# Substitutions in a nanobody against MliC

A loop methionine, with nanobody side chains gathered around it, marks the binding site on MliC, the membrane-bound inhibitor of c-type lysozyme from Pseudochrobactrum asaccharolyticum. Nothing here is measured: every structure and outcome is a computed prediction.

Target sequence: MKIIAGTALTTLAVLFSGATAFAAPTYLSCEFSGSQVFNFALDESKGTFGVYVPASGSERSAEGTFADGKASLNEGSVAWEIDLAKNTIIRDKRMVGEKDNGTCKSITAAESGFEE

Starting nanobody: EVQLVESGGGLVQAGDSLRLSCTASGRTLGLNVAAWFRQAPGKEREFVSVIDLRILDPDYADSVRGRFSISADSAKNTVYLQMNSLKPEDTAVYYCAVARFNPDVTFTRPSNYDHWGQGTQVTVSS

Co-folded model of the target and the binder:
């Protein structure tokens, strides 16, 4: 009776030594209650945080804060905090002292409305 | 200094629309918050709507959200309030106000505004 030694199938474990998200912008579409939508362009390598409003076509960009898996921007009247791991967003409506929450999904640069 | 003039008030029926205007003159530099308040007889002046004129970011009191819309035309130094689906409880004197932005306050309170218009009467009959 011959015992056949099973061939060990070597699974190549590909180690990802780091996310490349820092080299290219991340684009998100986030929805709040009442079907209100905002699109974001987040570029941690440049430190930029872009806001695009599909309903009006307005676009703006400023220096954001990128820390602890979150991207944030305080525009004075409104502040944004995006949790990149959870795909959630907090909008701080600072002029009226109210906050609300939205959910985000990844989109392409072409879908985002931002100009290149 | 700064002068604000409201216009567009009047007598309308419930369900009608009305558009208020607030035109600013004088030294408006740095006055980047514009708002509408209203005061019904025997009541305190209450918040209606606010806009950040720098980024055109509006907000509203819950009682008017979805019915009223604030906007601005910087070329005309004018802020607008479009009022749709008017109700008798919208009857009030409407005031526009402007202020410098301050990150440490909310703009739902009259005391946080630097300059006020004289008001325009809106009357909604049933």
């Amino acid at each position: 009776m011959k015992i056949i030694a099973g061939t060990a199938l070597t699974t190549l474990a590909v180690l990802f030594s780091g996310a490349t998200a820092f080299a290219a912008p991340t684009y998100l579409s986030c929805e709040f209650s009442g079907s209100q939508v905002f699109n974001f362009a987040l570029d941690e390598s440049k430190g930029t945080f872009g806001v695009y409003v599909p309903a009006s076509g307005s676009e703006r960009s400023a220096e954001g804060t990128f820390a602890d898996g979150k991207a944030s921007l305080n525009e004075g009247s409104v502040a944004w905090e995006i949790d990149l791991a959870k795909n959630t967003i907090i909008r701080d409506k600072r002029m009226v002292g109210e906050k609300d929450n939205g959910t985000c999904k990844s989109i392409t640069a072409a879908e985002s409305g931002f100009e290149e | 200094e700064v002068q604000l003039v409201e216009s567009g008030g009047g007598l309308v029926q419930a369900g009608d629309s009305l558009r208020l205007s607030c035109t600013a003159s004088g030294r408006t530099l740095g006055l980047n918050v514009a708002a509408w308040f209203r005061q019904a007889p025997g009541k305190e002046r209450e918040f209606v709507s606010v806009i950040d004129l720098r980024i055109l970011d509006p907000d509203y009191a819950d009682s008017v959200r979805g019915r009223f819309s604030i906007s601005a035309d910087s070329a005309k130094n004018t802020v607008y309030l479009q009022m749709n689906s008017l109700k008798p409880e919208d009857t009030a004197v409407y005031y526009c106000a402007v202020a410098r932005f301050n990150p440490d306050v909310t703009f739902t309170r009259p005391s946080n505004y630097d300059h006020w218009g004289q008001g325009t009467q809106v009357t909604v009959s049933s």

Numbering runs sequentially along each chain, without an antibody scheme. In the starting model, binder V50, D52 and F107 surround target M95, while binder F47, D59 and T108 lie against target V96. CDR2 and CDR3 also reach a second target loop, E75 to S77. Each mutant is built on, and compared with, the best design so far, called the template. All substitutions are in the binder.

## L29P, D57N and Y113L

D57 in CDR2 rests on target V78, while L29 in CDR1 and Y113 in CDR3 make no lasting contact. The binder bearing all three substitutions outperforms the starting design in the prediction and becomes the template. N57 stays on V78 and adds a hydrogen bond to target S77, whereas P29 and L113 remain off the target. The new amide is a plausible cause, but its effect is not isolated.

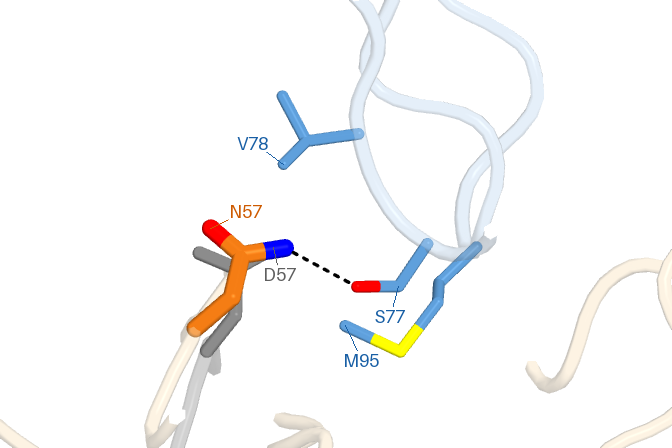
D57N beside target S77, V78 and M95, with the old side chain gray, the new one orange and target residues blue. Only one of the repeated predictions is pictured each time, with dashes for its possible hydrogen bonds; the text goes by what most predictions agree on, which may be fewer bonds.

## I55V

I55 in CDR2 lies against target R60 and E75, with a backbone hydrogen bond to R60. I55V likely makes a far looser binder than the template. Valine still touches R60 but loses that bond and the E75 contact, although binder N57 gains a hydrogen bond to R60. One carbon shorter, valine may fill this space poorly.

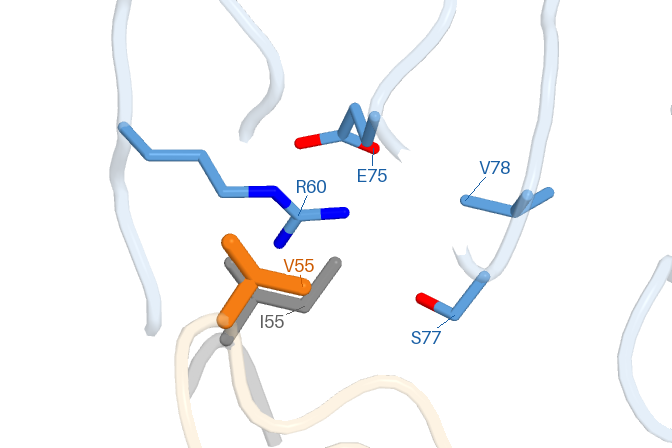
I55V with target R60, E75, S77 and V78.

## I55M

The same isoleucine, against target R60 and E75, becomes methionine. The binder is now predicted to bind much less readily. M55 keeps the old contacts and binder N57 gains a hydrogen bond to R60, while binder R54 loses its bond to the E75 backbone. These shifts hardly explain so large a drop, but together with valine they suggest that isoleucine's particular shape matters.

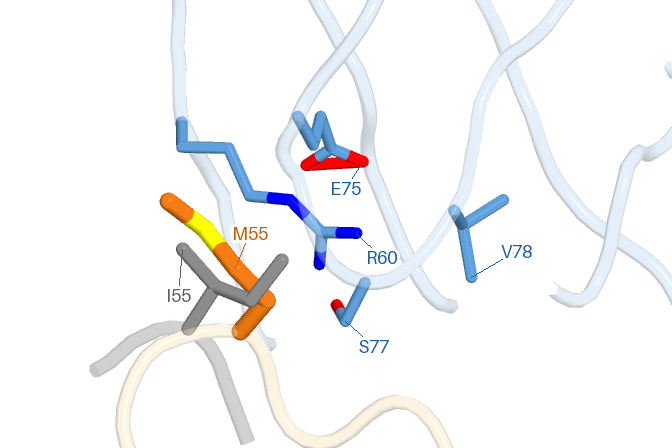
I55M with target R60, E75, S77 and V78.

## D59K

D59 in CDR2 touches target K93 and V96 and forms a salt bridge with K93. The lysine mutant falls far below the template in the prediction. The model finds no reliable placement for it, so new contacts cannot be read. Putting a positive charge beside K93 probably turns attraction into repulsion.

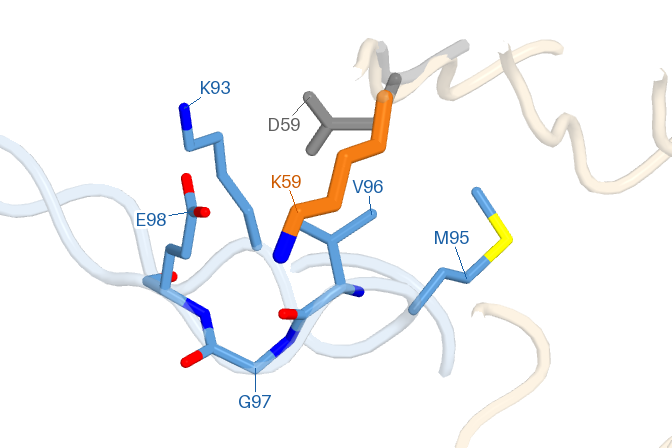
D59K laid onto the template's pose, with target K93, M95, V96, G97 and E98.

## R54L

R54 in CDR2 hydrogen-bonds to the backbone of target E75. R54L is expected to leave binding neither tighter nor looser, and the template stays. Leucine makes no persistent contact, which suggests that the arginine's bond contributes little.

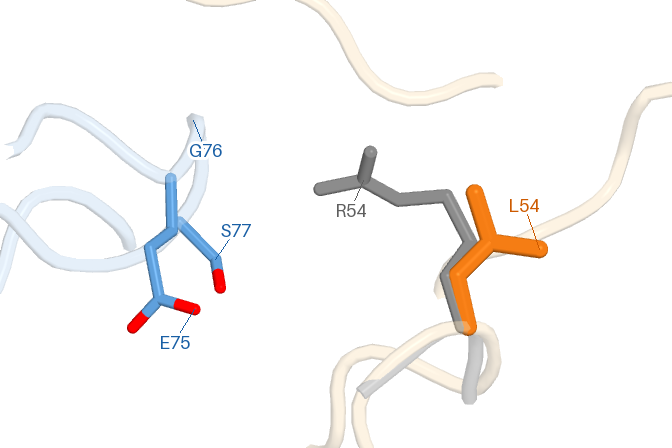
R54L beside target E75, G76 and S77.

## I51T, D52L and D59N

In CDR2, I51 grazes target M95, D52 touches target M95 and S77 and hydrogen-bonds to the latter, and D59 meets target K93 and V96. With all three replaced, the modelled binder engages the target much less readily. Its pose is uncertain. Losing both carboxylates may remove the polar links to S77 and K93, though no single substitution can be blamed.

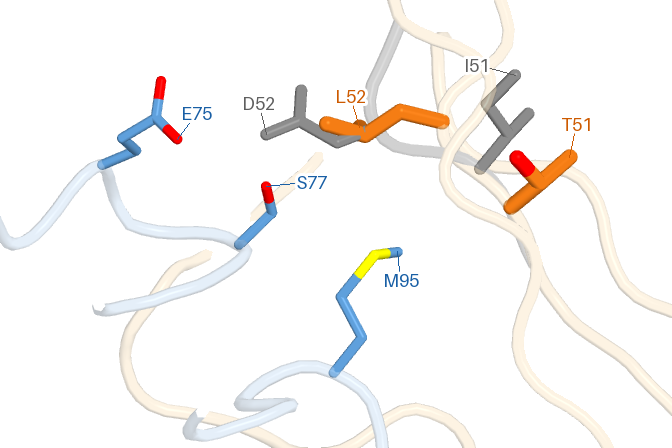
D52L and I51T with target E75, S77 and M95.

## R54E

This substitution reverses the charge of the arginine that bonds to the backbone of target E75. The binder bearing R54E performs like the template in the prediction and is not kept. Glutamate, like leucine, finds no stable partner, so position 54 appears indifferent to charge.

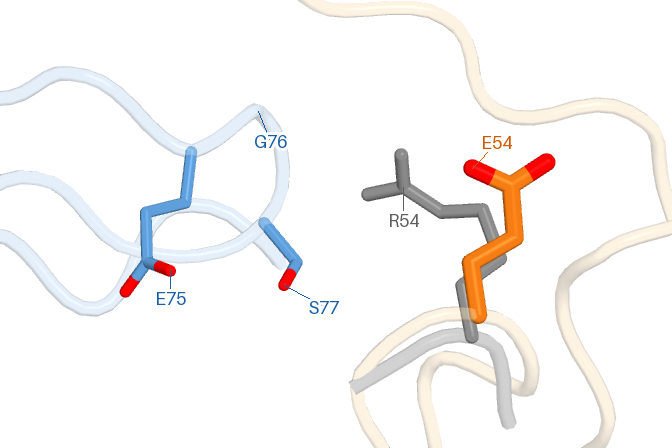
R54E beside target E75, G76 and S77.

## D59P

Proline replaces the aspartate that pairs with target K93 and touches target V96. D59P likely makes a looser binder than the template. The pose shifts: P59 makes a backbone hydrogen bond to target Q36, binder I55 makes one to target S58, and binder V33 meets target M95. Binder N57 leaves target S77 and V78 for F38. As with lysine, the result suggests that aspartate helps hold the original arrangement.

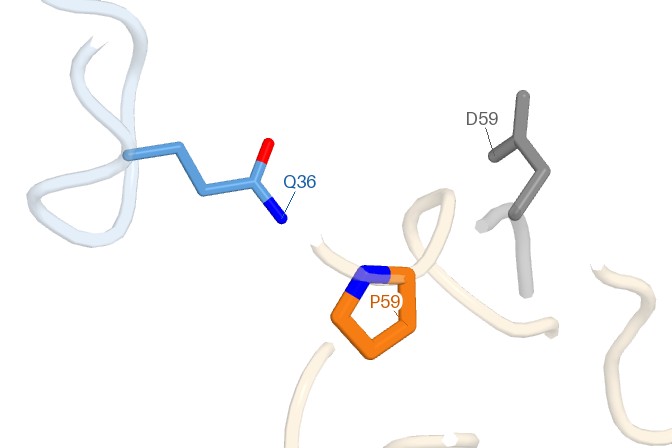
D59P near target Q36, with the old binder laid onto the new pose.

## P58A

P58 sits between two contact residues of CDR2 but has no lasting contact itself. With P58A, the binder is predicted to bind more readily, and this mutant becomes the template. A58 only brushes target M95, while P103 in CDR3 gains a backbone hydrogen bond to target R94. Removing the proline ring may let the backbone settle better against the target.

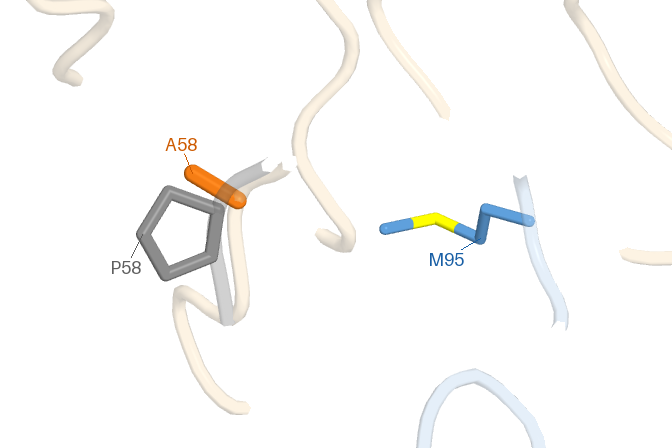
P58A beside target M95.

## I55Y, N57K and D59I

In the new template, I55 lies against target R60 and E75, and N57 bonds to target S77 and touches V78. D59 touches target K93 and V96, now without a clear salt bridge. The triple mutant badly underperforms the template in the prediction, and no dependable pose emerges. Added bulk at 55, a positive charge near R60 and the lost aspartate could each contribute.

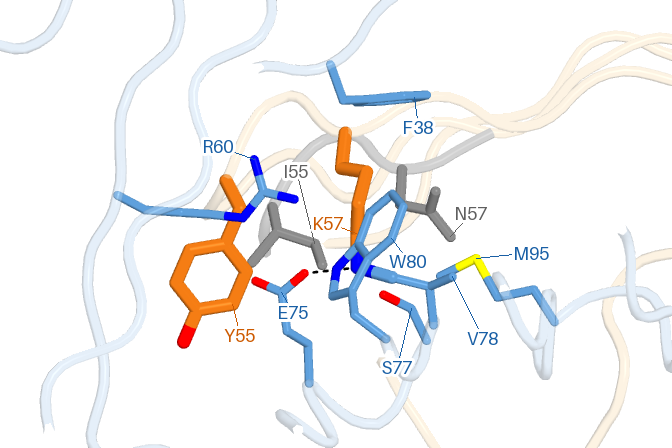
I55Y and N57K among target residues including R60, E75, S77 and V78.

## I55L, F101A and P103L

I55 contacts target R60 and E75; in CDR3, F101 covers target G76 and S77, and the P103 backbone bonds to target R94. Together these substitutions likely make a far looser binder. L55 keeps only E75 and A101 loses touch with the target, while L103 retains the backbone bond and leans on G76 and R94. The lost packing plausibly outweighs the gain, but the effects cannot be separated.

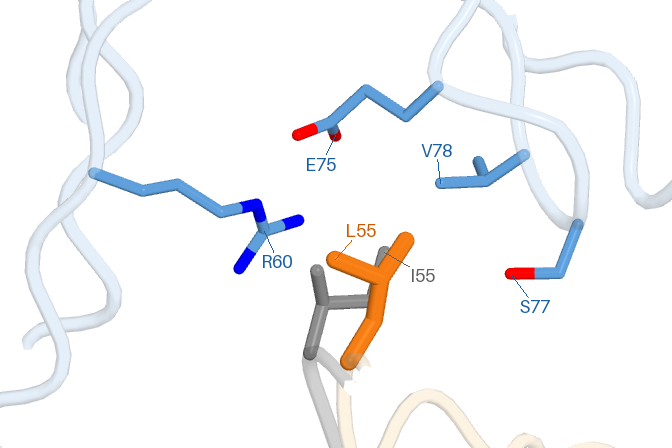
I55L with target R60, E75, S77 and V78.

## I55V, F107Y and T108R

I55 again starts against target R60 and E75. In CDR3, F107 touches target M95 and pairs with it backbone to backbone, and T108 touches target V96. The mutant is expected to bind much less readily than the template.

Y107 preserves the M95 contacts. R108 adds a hydrogen bond to the V96 backbone and a salt bridge to target E98, which binder R65 gives up, and binder D59 regains its bridge to target K93. V55 only skims its neighbours. Because I55V alone was very costly in the earlier template, it is the likeliest cause, and the other two substitutions remain unjudged.

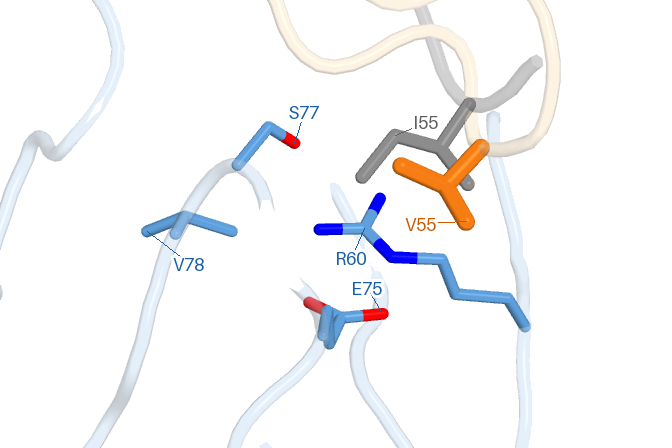
I55V in this mutant, with target R60, E75, S77 and V78.

## N57F, P103D and F107D

N57 contacts target S77 and V78, P103 bonds to target R94, and F107 lies on target M95. The binder bearing these substitutions performs far worse than the template in the model and cannot be placed with confidence. Phenylalanine cannot make the side-chain bond to S77, and aspartate is a poor partner for a nonpolar methionine, so either could contribute.

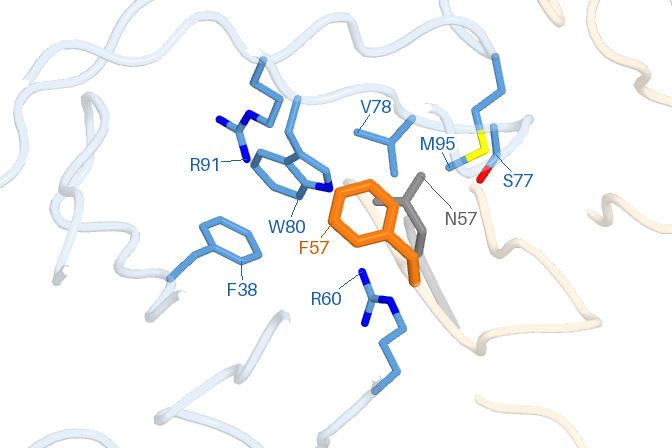
N57F among target residues including F38, S77, V78 and W80.

## V50I

V50 in CDR2 sits against target M95. V50I likely loosens binding relative to the template. Isoleucine still touches M95, but binder R65 loses its salt bridge to target E98 and binder P103 its bond to target R94. The extra carbon may crowd the methionine and nudge the interface.

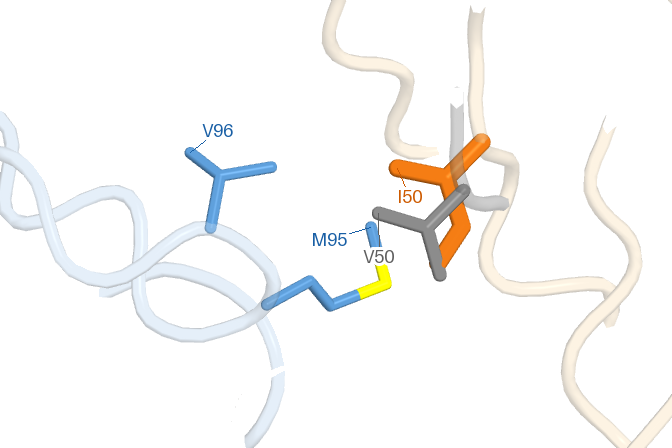
V50I beside target M95 and V96.

## P103A

P103 hydrogen-bonds through its backbone to target R94. With alanine here, the binder is predicted to bind as before, and the template is unchanged. The bond survives, presumably because it does not need the proline ring.

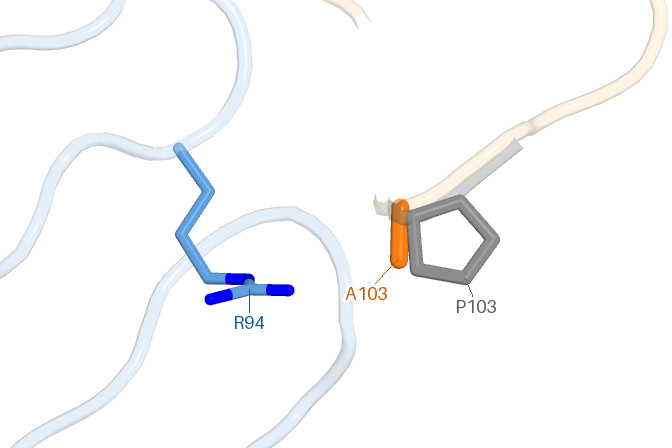
P103A beside target R94.

## I51M, D52L and T108D

I51 grazes target M95, D52 bonds to target S77 and touches M95, and T108 rests on target V96. This mutant falls far short of the template in the prediction and has no trustworthy pose. Both mutants containing D52L fare this way, which hints that the S77 bond matters, though neither isolates it. D108 might also be repelled by target E98.

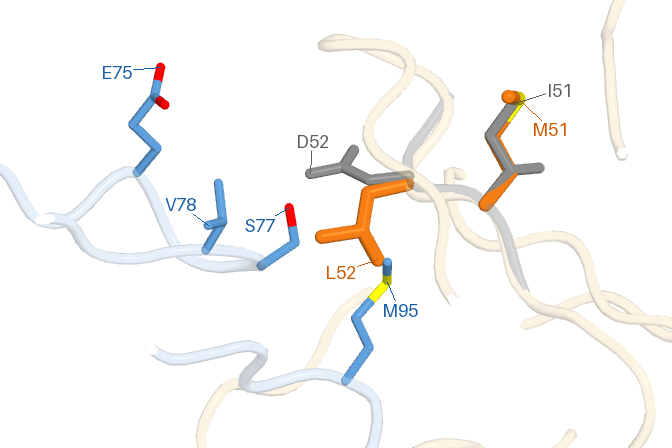
D52L and I51M laid onto the template's pose, with target E75, S77, V78 and M95.

## T106I

In the template, T106 in CDR3 touches target M95 and V96. T106I likely makes the binder neither tighter nor looser and is not carried forward. Isoleucine keeps only V96, and binder R65 loses its bridge to target E98, suggesting that neither lost contact is essential.

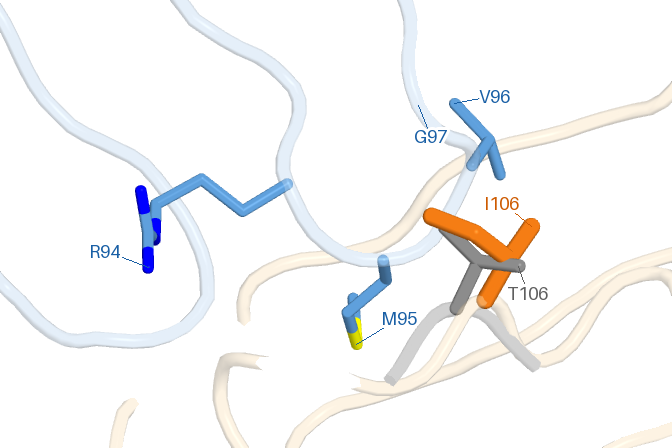
T106I with target R94, M95, V96 and G97.

## P103Q

Glutamine replaces the proline whose backbone bonds to target R94. The modelled binder engages the target as before, so the template stays. Q103 keeps the bond, as alanine does, consistent with a contact that depends little on the side chain.

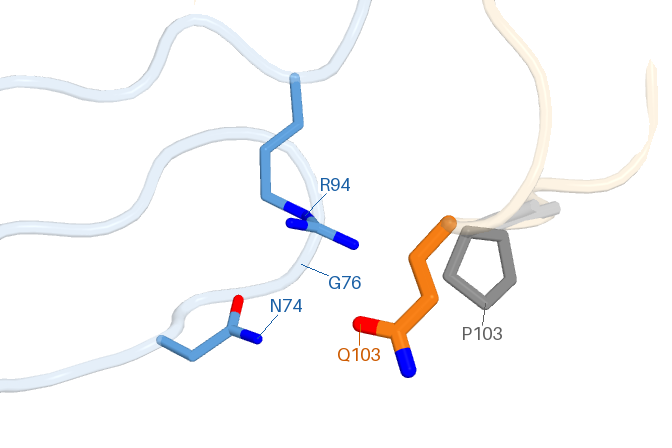
P103Q with target N74, G76 and R94.

## The design carrying L29P, D57N, P58A and Y113L

The best design overall combines the first three substitutions with P58A. It is predicted to be a far better binder than the start, and its interface is modelled with confidence.

Final sequence: EVQLVESGGGLVQAGDSLRLSCTASGRTPGLNVAAWFRQAPGKEREFVSVIDLRILNADYADSVRGRFSISADSAKNTVYLQMNSLKPEDTAVYYCAVARFNPDVTFTRPSNLDHWGQGTQVTVSS

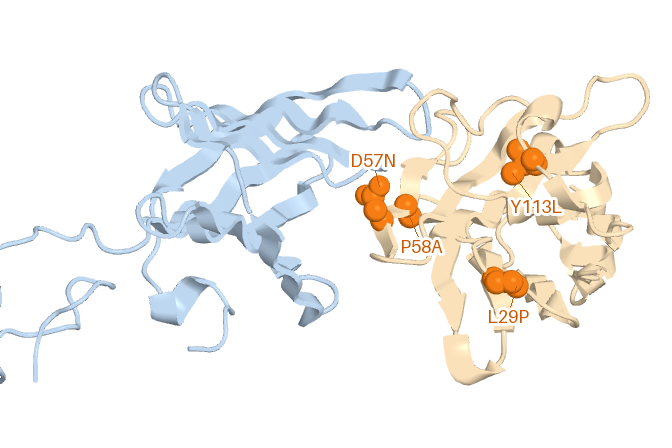
The final complex, with the target pale blue, the binder pale orange and the side chains that differ from the start as orange spheres.

## What this target wants

The predictions favor a close, largely nonpolar fit around target M95 and V96, supplied by binder F47, V50, F107 and T108. At position 50, valine does better than the larger isoleucine. Along target E75 to V78, they favor isoleucine at binder position 55, where both valine and methionine are very costly. Small hydrogen-bonding side chains at 52 and 57, facing target S77, and aromatic rings at 101 and 107 also appear useful, though that evidence comes from combined substitutions.

They also favor aspartate at 59, near target K93, and alanine over proline at 58. Lysine and proline at 59 are best avoided. Positions 54, 103 and 106 tolerate the replacements tried without a predicted gain, so they offer room for variation as long as the shapes at 50 and 55 and the acid at 59 are preserved.